Designing a minibinder for DNA phosphorothioation-associated protein 4

Our target is DNA phosphorothioation-associated protein 4, from Pseudomonadota: MKMQNIRRLARHAEICELLARATHPHTGNSIFGTFRELACFAALLGFERDRKVVLDGPTELLVDARIFERNDQALDMLYLVGLAATRNRNILKNDDANSDRLVSEFERYVAGGLEILNEWLNDDPADENGDRAILSGLHRAGLLKAEPPAADVINRVVF

We start from this 64-residue minibinder: MKSFSMAELDILKREGGLTPREAAEHVLDVADDEDPRDIVRELWRAAARAFVRHFDPDGYLEFR

Predicted structure:
Amino acid sequence: MKMQNIRRLARHAEICELLARATHPHTGNSIFGTFRELACFAALLGFERDRKVVLDGPTELLVDARIFERNDQALDMLYLVGLAATRNRNILKNDDANSDRLVSEFERYVAGGLEILNEWLNDDPADENGDRAILSGLHRAGLLKAEPPAADVINRVVF
Amino acid sequence: MKSFSMAELDILKREGGLTPREAAEHVLDVADDEDPRDIVRELWRAAARAFVRHFDPDGYLEFR
Repeated sequence: MKMQNIRRLARHAEICELLARATHPHTGNSIFGTFRELACFAALLGFERDRKVVLDGPTELLVDARIFERNDQALDMLYLVGLAATRNRNILKNDDANSDRLVSEFERYVAGGLEILNEWLNDDPADENGDRAILSGLHRAGLLKAEPPAADVINRVVF
Repeated sequence: MKSFSMAELDILKREGGLTPREAAEHVLDVADDEDPRDIVRELWRAAARAFVRHFDPDGYLEFR
């Protein structure tokens, strides 16, 4: 059975480029190393915040299925999000209908997570790169005891 | 308190020879009485922790 590609809404193109492709000036790398890493982070965030967005507009490729399914951790996230979302063991069956549904559930949580990430960026408009905005979002979510300092946090990641 | 950790999932795959699909099915068998959302929350916390470790490697922000 062939897994379908992970798609995103076309309107999410800019945030995906910012977070997964644009080069961070201090690290020389993108914030997320690949679209796969971004997709997985967004799906988990979307699920944690109970944000599920229907792909009701134009879509584009986000992650090639062959790239996605070669990563065991990404597959773990795909399967476990699908199980948690549907509470149905049949979603794990290795056939086209269940594989399509599994990907569809994941895509909706990716879209939800990208909406949340965009909201976090808008909450921190001084952060042109996005890494501080995400740390601030995690702090507001209660995952950090200390509030991220201004742009100086980036200098501590220099190689 | 019968939550399934990512480390246990990795052990199932390495030592049990399970594919990712088979390992996910095993998670359901072990967590019969558990809300599978708790498992996904642990995945989320791991992903968030990895992000924080990358951008705060000295641990000044104190991940909870």

Every structure and outcome here is a computed prediction, and none comes from an experiment.

The first mutant changes the binder's Ala48 to Asp, Phe51 to Trp and Glu62 to Trp, and is predicted to bind far more weakly than the start. Originally, Ala48 and Phe51 in helix 3 meet a hydrophobic target patch including Phe41, Ile134 and Leu138, while Glu62 pairs backbones with target Lys145. Charge and extra bulk may suit that patch poorly, but the mutant yields no reliable structure to check.

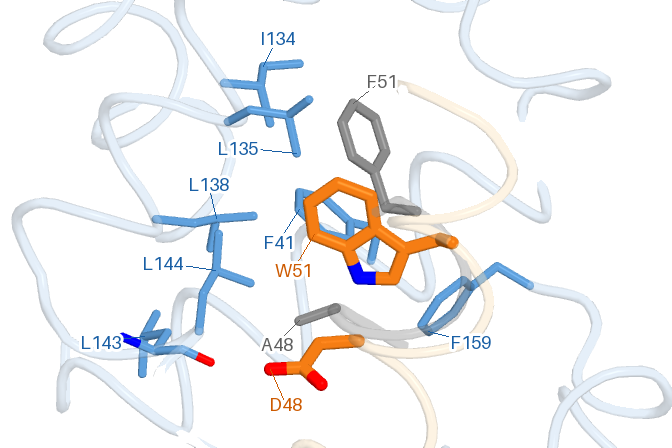
Phe51 to Trp and Ala48 to Asp, with old side chains gray, new ones orange, and target residues including Phe41, Ile134 and Leu138 blue. These views use one predicted model apiece and draw its polar contacts as dashes; some don't hold up in repeat predictions, and the text doesn't count them.

Back at the start, we try Ala24 to Gly, Glu25 to Tyr and Ala47 to Phe. Predicted binding is about the same. Phe47 reaches target Cys40, Phe41, Leu44 and Met77, but position 25 leaves target Leu92, and the binder shifts, releasing target Asp76 from helix 1. Gains and losses may cancel.

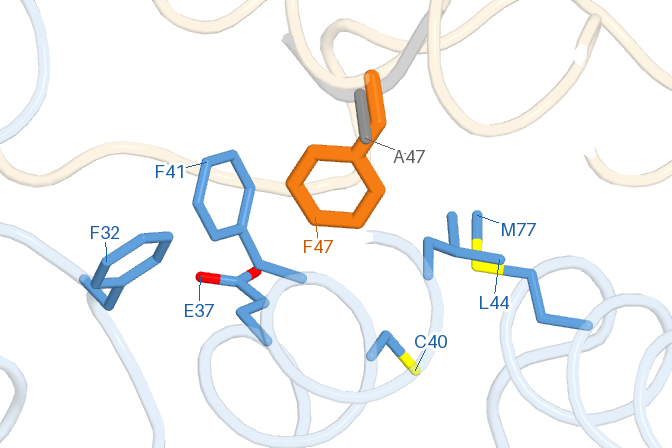
Ala47 to Phe, with target Cys40, Phe41, Leu44 and Met77.

Glu22 to Gln, Arg37 to Ala and Arg64 to Val leave predicted binding essentially unchanged. Position 22 has no lasting contact, Ala37 still touches target Phe47, and Val64 keeps the backbone hydrogen bond to target Leu143. Neither arginine's charge seems necessary.

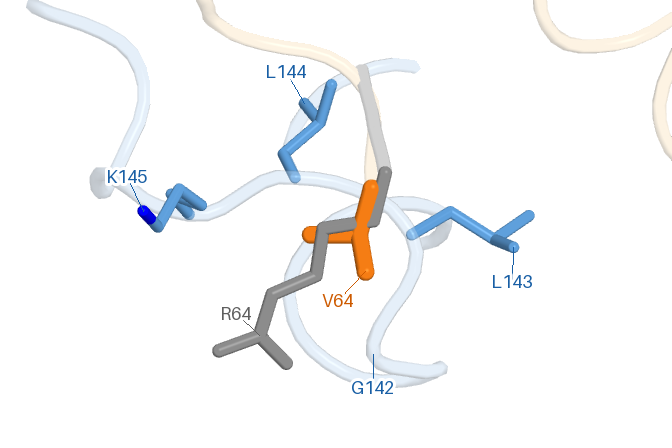
Arg64 to Val, with target Leu143, Leu144 and Lys145.

Next come Arg37 to His, Trp44 to Leu and Pro57 to Met, which the calculation strongly disfavors. His37 keeps target Phe47, and position 57 stays off the interface. Trp44, in helix 3, lies among target Phe41, Leu44, Leu45, Glu48, Leu138 and Leu143. Leucine no longer reaches target Leu138 and the binder moves, suggesting an underfilled pocket.

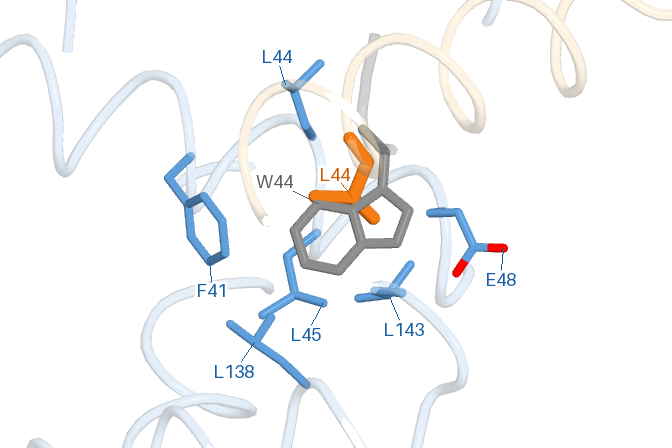
Trp44 to Leu, with target Phe41, Leu138 and Leu143.

With Glu34 to Asp, Leu61 to Tyr and Arg64 to Val, the mutant is predicted to bind more tightly. It becomes the running best, and all three mutations carry forward. On the binder's strand, Tyr61 loses backbone hydrogen bonds but keeps target Leu135, Leu144 and Ala146 and adds His139, a plausible partner for an aromatic ring. Asp34 has no stable partner, and Val64 preserves the old contacts. The binder's N-terminus also engages target Asn29, Ser30 and Phe32 as helix 1 leaves Asp76, so we cannot credit one change.

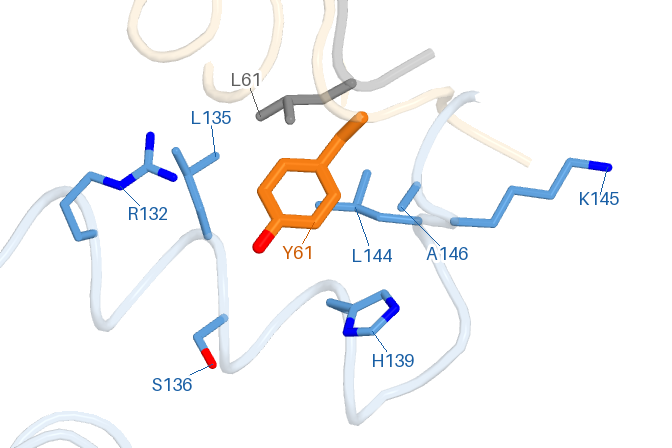
Leu61 to Tyr, with target Leu135, His139 and Leu144.

On this background, Trp44 to Met, Ala47 to Leu and Phe55 to His are strongly disfavored by the calculation. Leu47 gains packing around target Met77, and His55 hydrogen-bonds to the backbone of target Ile31. However, the binder shifts and Met44 loses target Leu138 and Leu143, which probably outweighs those gains.

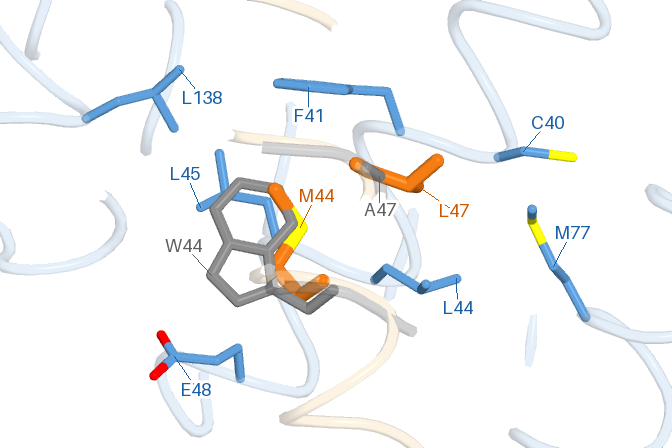
Trp44 to Met and Ala47 to Leu, with target Phe41, Met77 and Leu138.

The mutant with Gly17 to Asn, Trp44 to Met and Tyr60 to Arg is predicted to bind much more weakly. Position 17 has no persistent contact. Met44 again misses target Leu138, while Arg60 gives up packing on target Ala146 and a backbone bond to Glu147. Either position could contribute.

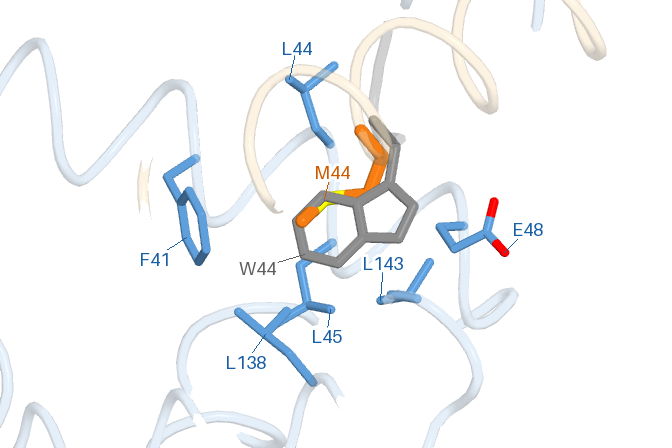
Trp44 to Met, with target Leu45, Leu138 and Leu143.

Combining Trp44 to Met, Asp58 to Gln and Val64 to Tyr is heavily disfavored by the calculation. Position 58 stays clear of the target, but Met44 lacks target Leu138 and Tyr64 lets go of target Leu143 through Lys145. Flexible methionine looks like a poor substitute for tryptophan's broad ring.

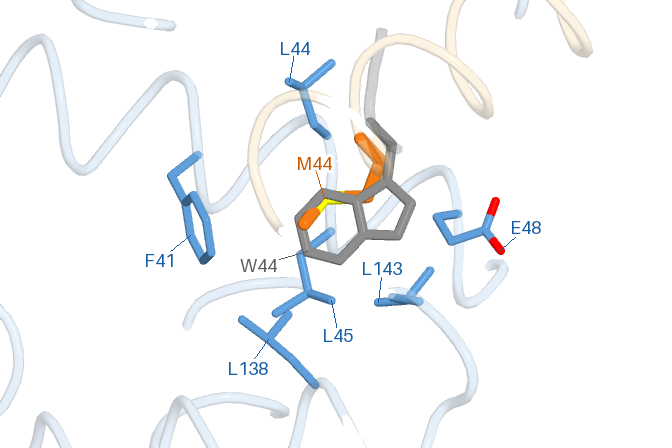
Trp44 to Met, with target Phe41, Glu48 and Leu138.

Now we take Leu28 to Ala, Phe55 to His and Glu62 to Arg. The calculation favors this mutant, and all three join the running best. Arg62 replaces a like-charge encounter with target Glu147 by a salt bridge, although it sits near the target's positive Lys145. His55 adds a hydrogen bond to the backbone of target Ile31. In helix 2, Ala28 drops target Arg89 but keeps Leu83, which binder Val27 now touches too, perhaps because the smaller neighbor makes room.

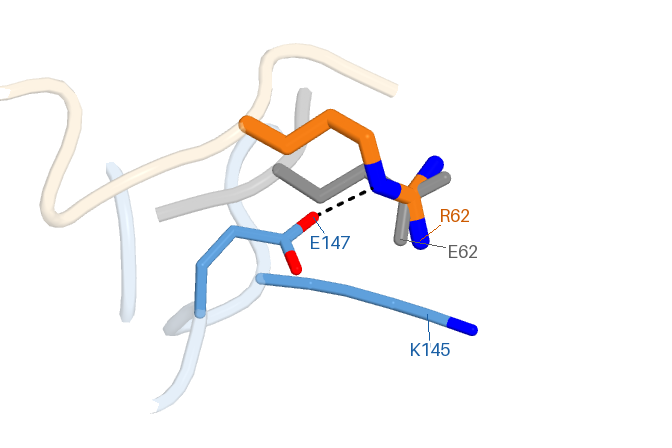
Glu62 to Arg, with target Lys145 and Glu147.

Met6 to Phe, His55 to Phe and Arg62 to Glu make little difference to predicted binding. The new hydrogen bond and salt bridge disappear, while Phe6 picks up target Gln73 and Met77. Either that packing compensates, or those polar contacts matter less than they appear to.

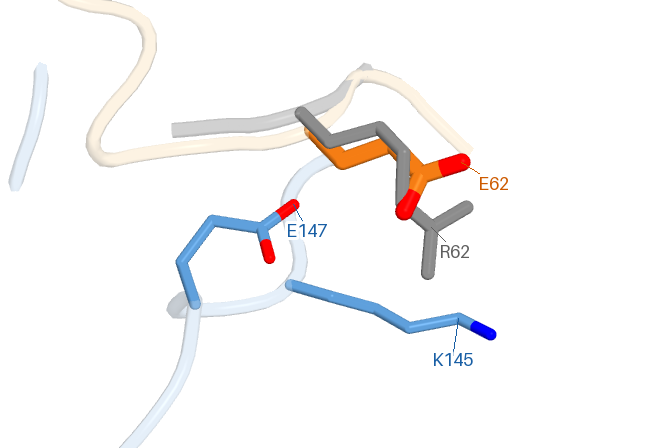
Arg62 to Glu, with target Lys145 and Glu147.

For Ala24 to Leu, Arg37 to Trp and Trp44 to Val, predicted binding is far weaker. Val44 loses target Phe41 and Leu138. Leu24 trades target Leu92 for Asp76 and Leu80, and Trp37 moves from target Phe47 to Glu48. An emptier pocket and added bulk elsewhere may both explain why the binder repositions.

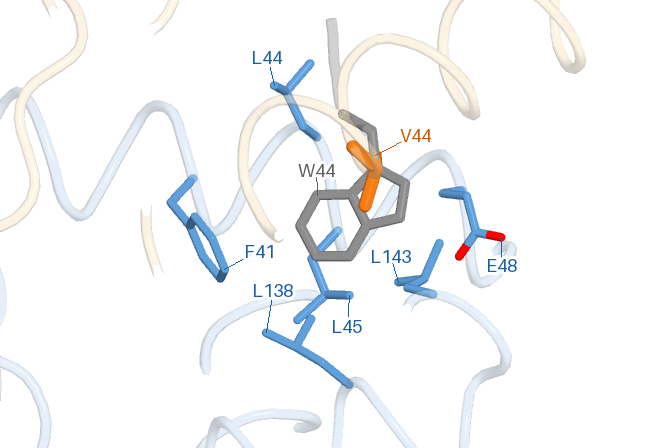
Trp44 to Val, with target Phe41, Leu45 and Leu138.

Val40 to Ile, Trp44 to Val and Phe63 to Leu are strongly disfavored by the calculation. Ile40 adds target Ala84, but Val44 misses target Phe41, Leu45 and Leu138, and Leu63 only grazes target Leu143 and Leu144. Lost hydrophobic packing is the likely cost.

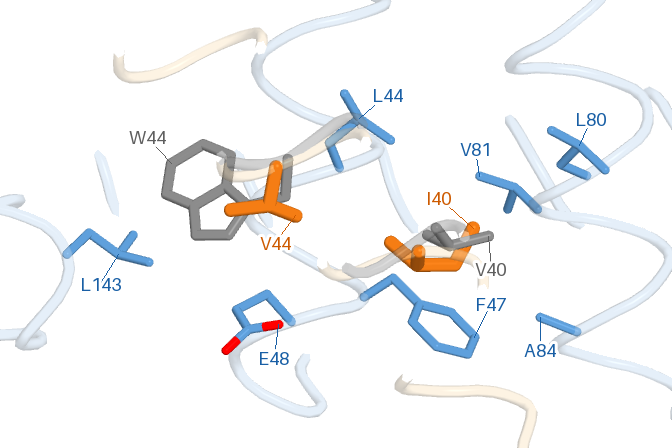
Trp44 to Val and Val40 to Ile, with target Leu44, Phe47 and Ala84.

With Leu43 to Phe, Arg45 to Lys and Tyr60 to Met, the mutant is predicted to bind more weakly. Phe43 adds target Asp76 and Leu80, Lys45 loses a marginal contact with target Leu143, and Met60 keeps its backbone bond but leaves target Ala146 and Pro149. The tyrosine ring may matter, or Phe43 may crowd its site.

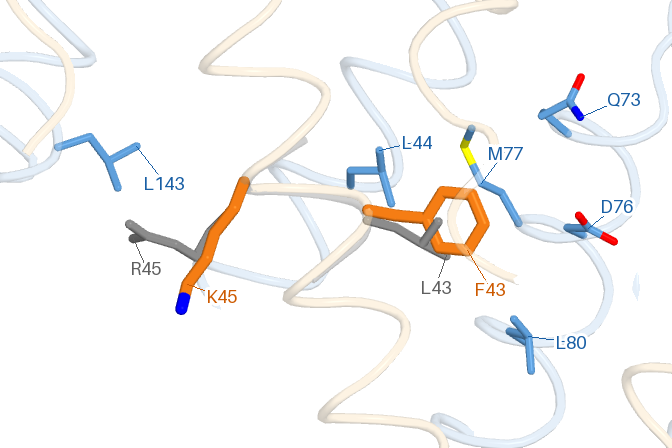
Leu43 to Phe and Arg45 to Lys, with target Asp76, Met77 and Leu143.

Trp44 to Val, His54 to Lys and Arg62 to Glu are disfavored by the calculation. Val44 again reaches only part of the pocket, Lys54 merely brushes the target, and positions 60 and 62 lose their backbone bonds to it. The contacts do not explain why the penalty is milder than in the other Val44 mutants.

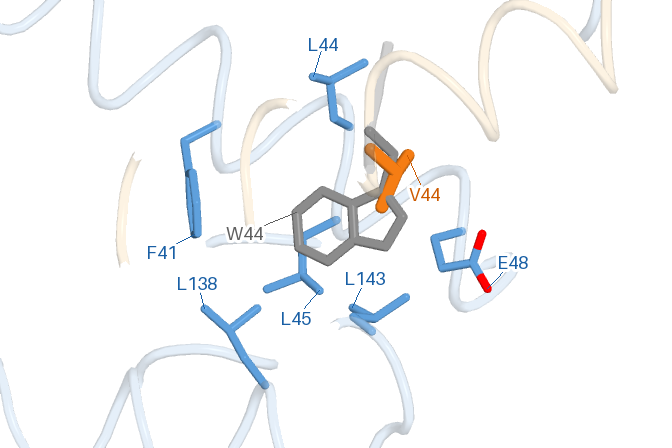
Trp44 to Val, with target Leu44, Glu48 and Leu143.

Changing Asp29 to Tyr, Arg37 to Gly and Arg41 to His weakens predicted binding. Position 29 loses its salt bridge to target Arg89, and position 41 exchanges its bridge to target Glu48 for a hydrogen bond. Gly37 scarcely reaches target Phe47 and may also loosen helix 3.

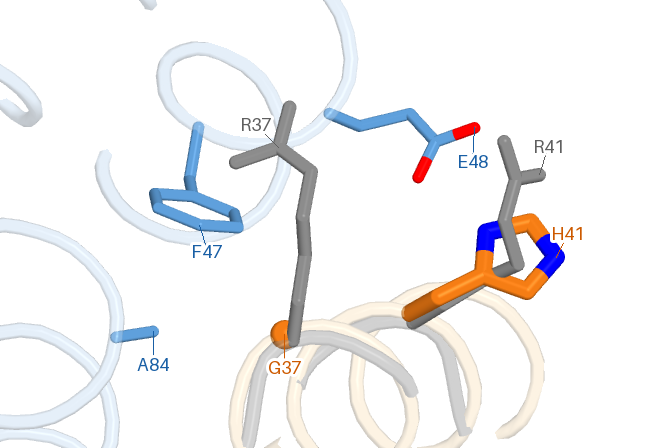
Arg37 to Gly and Arg41 to His, with target Phe47, Glu48 and Ala84.

Leu9 to Ala, Glu25 to Lys and Ala28 to Gly give a mutant predicted to bind more weakly. Position 9 remains marginal, Lys25 leaves target Leu92, and Gly28 retains little contact with target Leu83. Alanine may be a useful minimum at position 28, providing both a methyl group and helix stability.

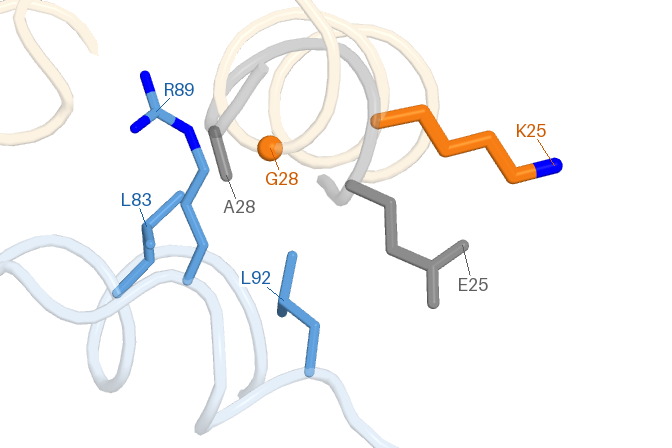
Ala28 to Gly and Glu25 to Lys, with target Leu83, Arg89 and Leu92.

We turn to Ala24 to Ile, Val40 to Leu and Ala47 to Trp, which the calculation strongly disfavors. Leu40 keeps the same partners, Ile24 trades target Leu92 for Asp76 and Leu80, and Trp47 spreads across target Glu37, Phe41 and Met77. Binder Pro20 and Arg21 lose contacts with target Tyr79 and Leu92, respectively, so the added bulk may displace helix 2.

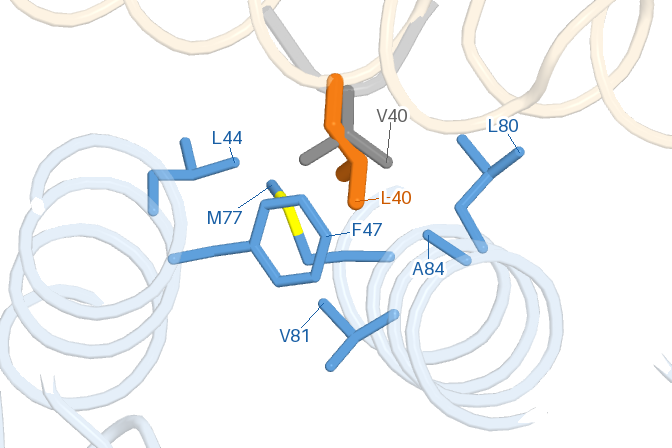
Val40 to Leu, with target Phe47, Leu80 and Val81.

After Arg37 to Ala, Arg62 to Glu and Phe63 to Met, predicted binding stays about level. Ala37 retains target Phe47, Met63 retains target Leu144, and Glu62 keeps its backbone bond to target Lys145. The salt bridge to target Glu147 again seems dispensable.

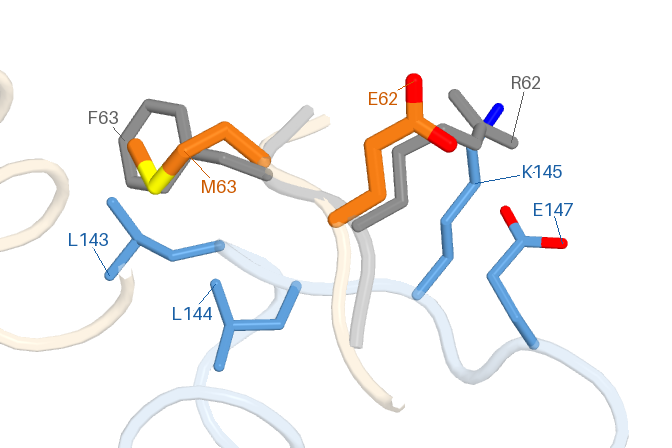
Arg62 to Glu and Phe63 to Met, with target Leu144, Lys145 and Glu147.

A mutant carrying Arg41 to Met, Phe51 to Met and Tyr60 to Leu is predicted to bind more weakly than the running best. Met41 rests against target Phe47 and Glu48 but cannot form arginine's salt bridge. Met51 gains target Leu138 while losing Ile31 and Leu135, and Leu60 keeps its backbone bond to target Glu147 but leaves Ala146 and Pro149. The missing charge or either missing aromatic ring could be responsible.

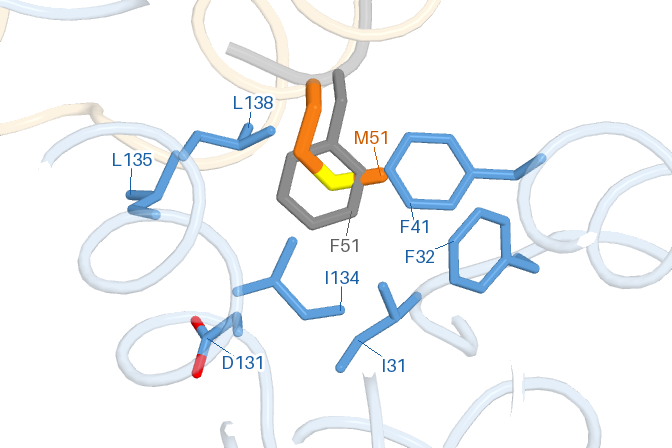
Phe51 to Met, with target Ile31, Phe41, Leu135 and Leu138.

The best design overall is therefore the ninth mutant, carrying Leu28 to Ala, Glu34 to Asp, Phe55 to His, Leu61 to Tyr, Glu62 to Arg and Arg64 to Val. It is predicted to bind far more tightly than the start, with a confidently modelled interface.

Here is its sequence: MKSFSMAELDILKREGGLTPREAAEHVADVADDDDPRDIVRELWRAAARAFVRHHDPDGYYRFV

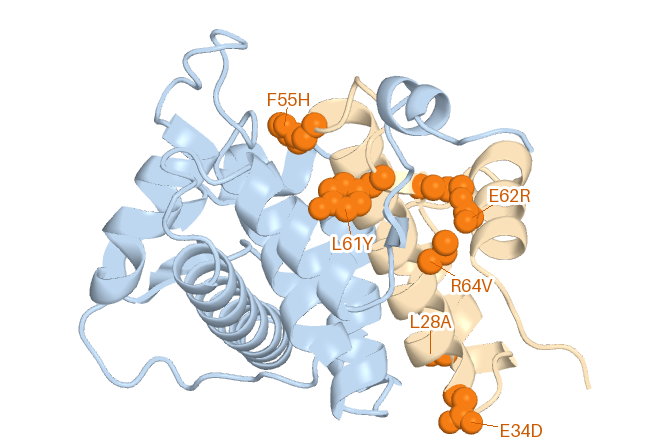
The whole final complex, with the target pale blue, the binder pale orange and side chains that differ from the start as orange spheres.

So what does this target want? Because the mutations come in groups, lessons about single positions are inferences. The predictions favor a hydrophobic face on the binder's helix 3, with Trp44 filling the pocket around target Phe41 and Leu138, supported by the binder's Val40, Leu43, a small Ala48 and an aromatic Phe51. Every mutant that replaces Trp44 is disfavored. The predictions also favor backbone pairing along target Leu143 to Glu147, with tyrosines at binder positions 60 and 61 and phenylalanine or methionine at 63.

Around that core, the predictions favor alanines at binder positions 24 and 28, and salt bridges from Asp29 and Arg41 to target Arg89 and Glu48. Binder position 37 tolerates alanine, 55 takes histidine or phenylalanine, and 62 accepts either charge. The calculations argue against shrinking Trp44, putting charge in the hydrophobic patch, placing glycine at 28 or 37, and enlarging several interface residues at once.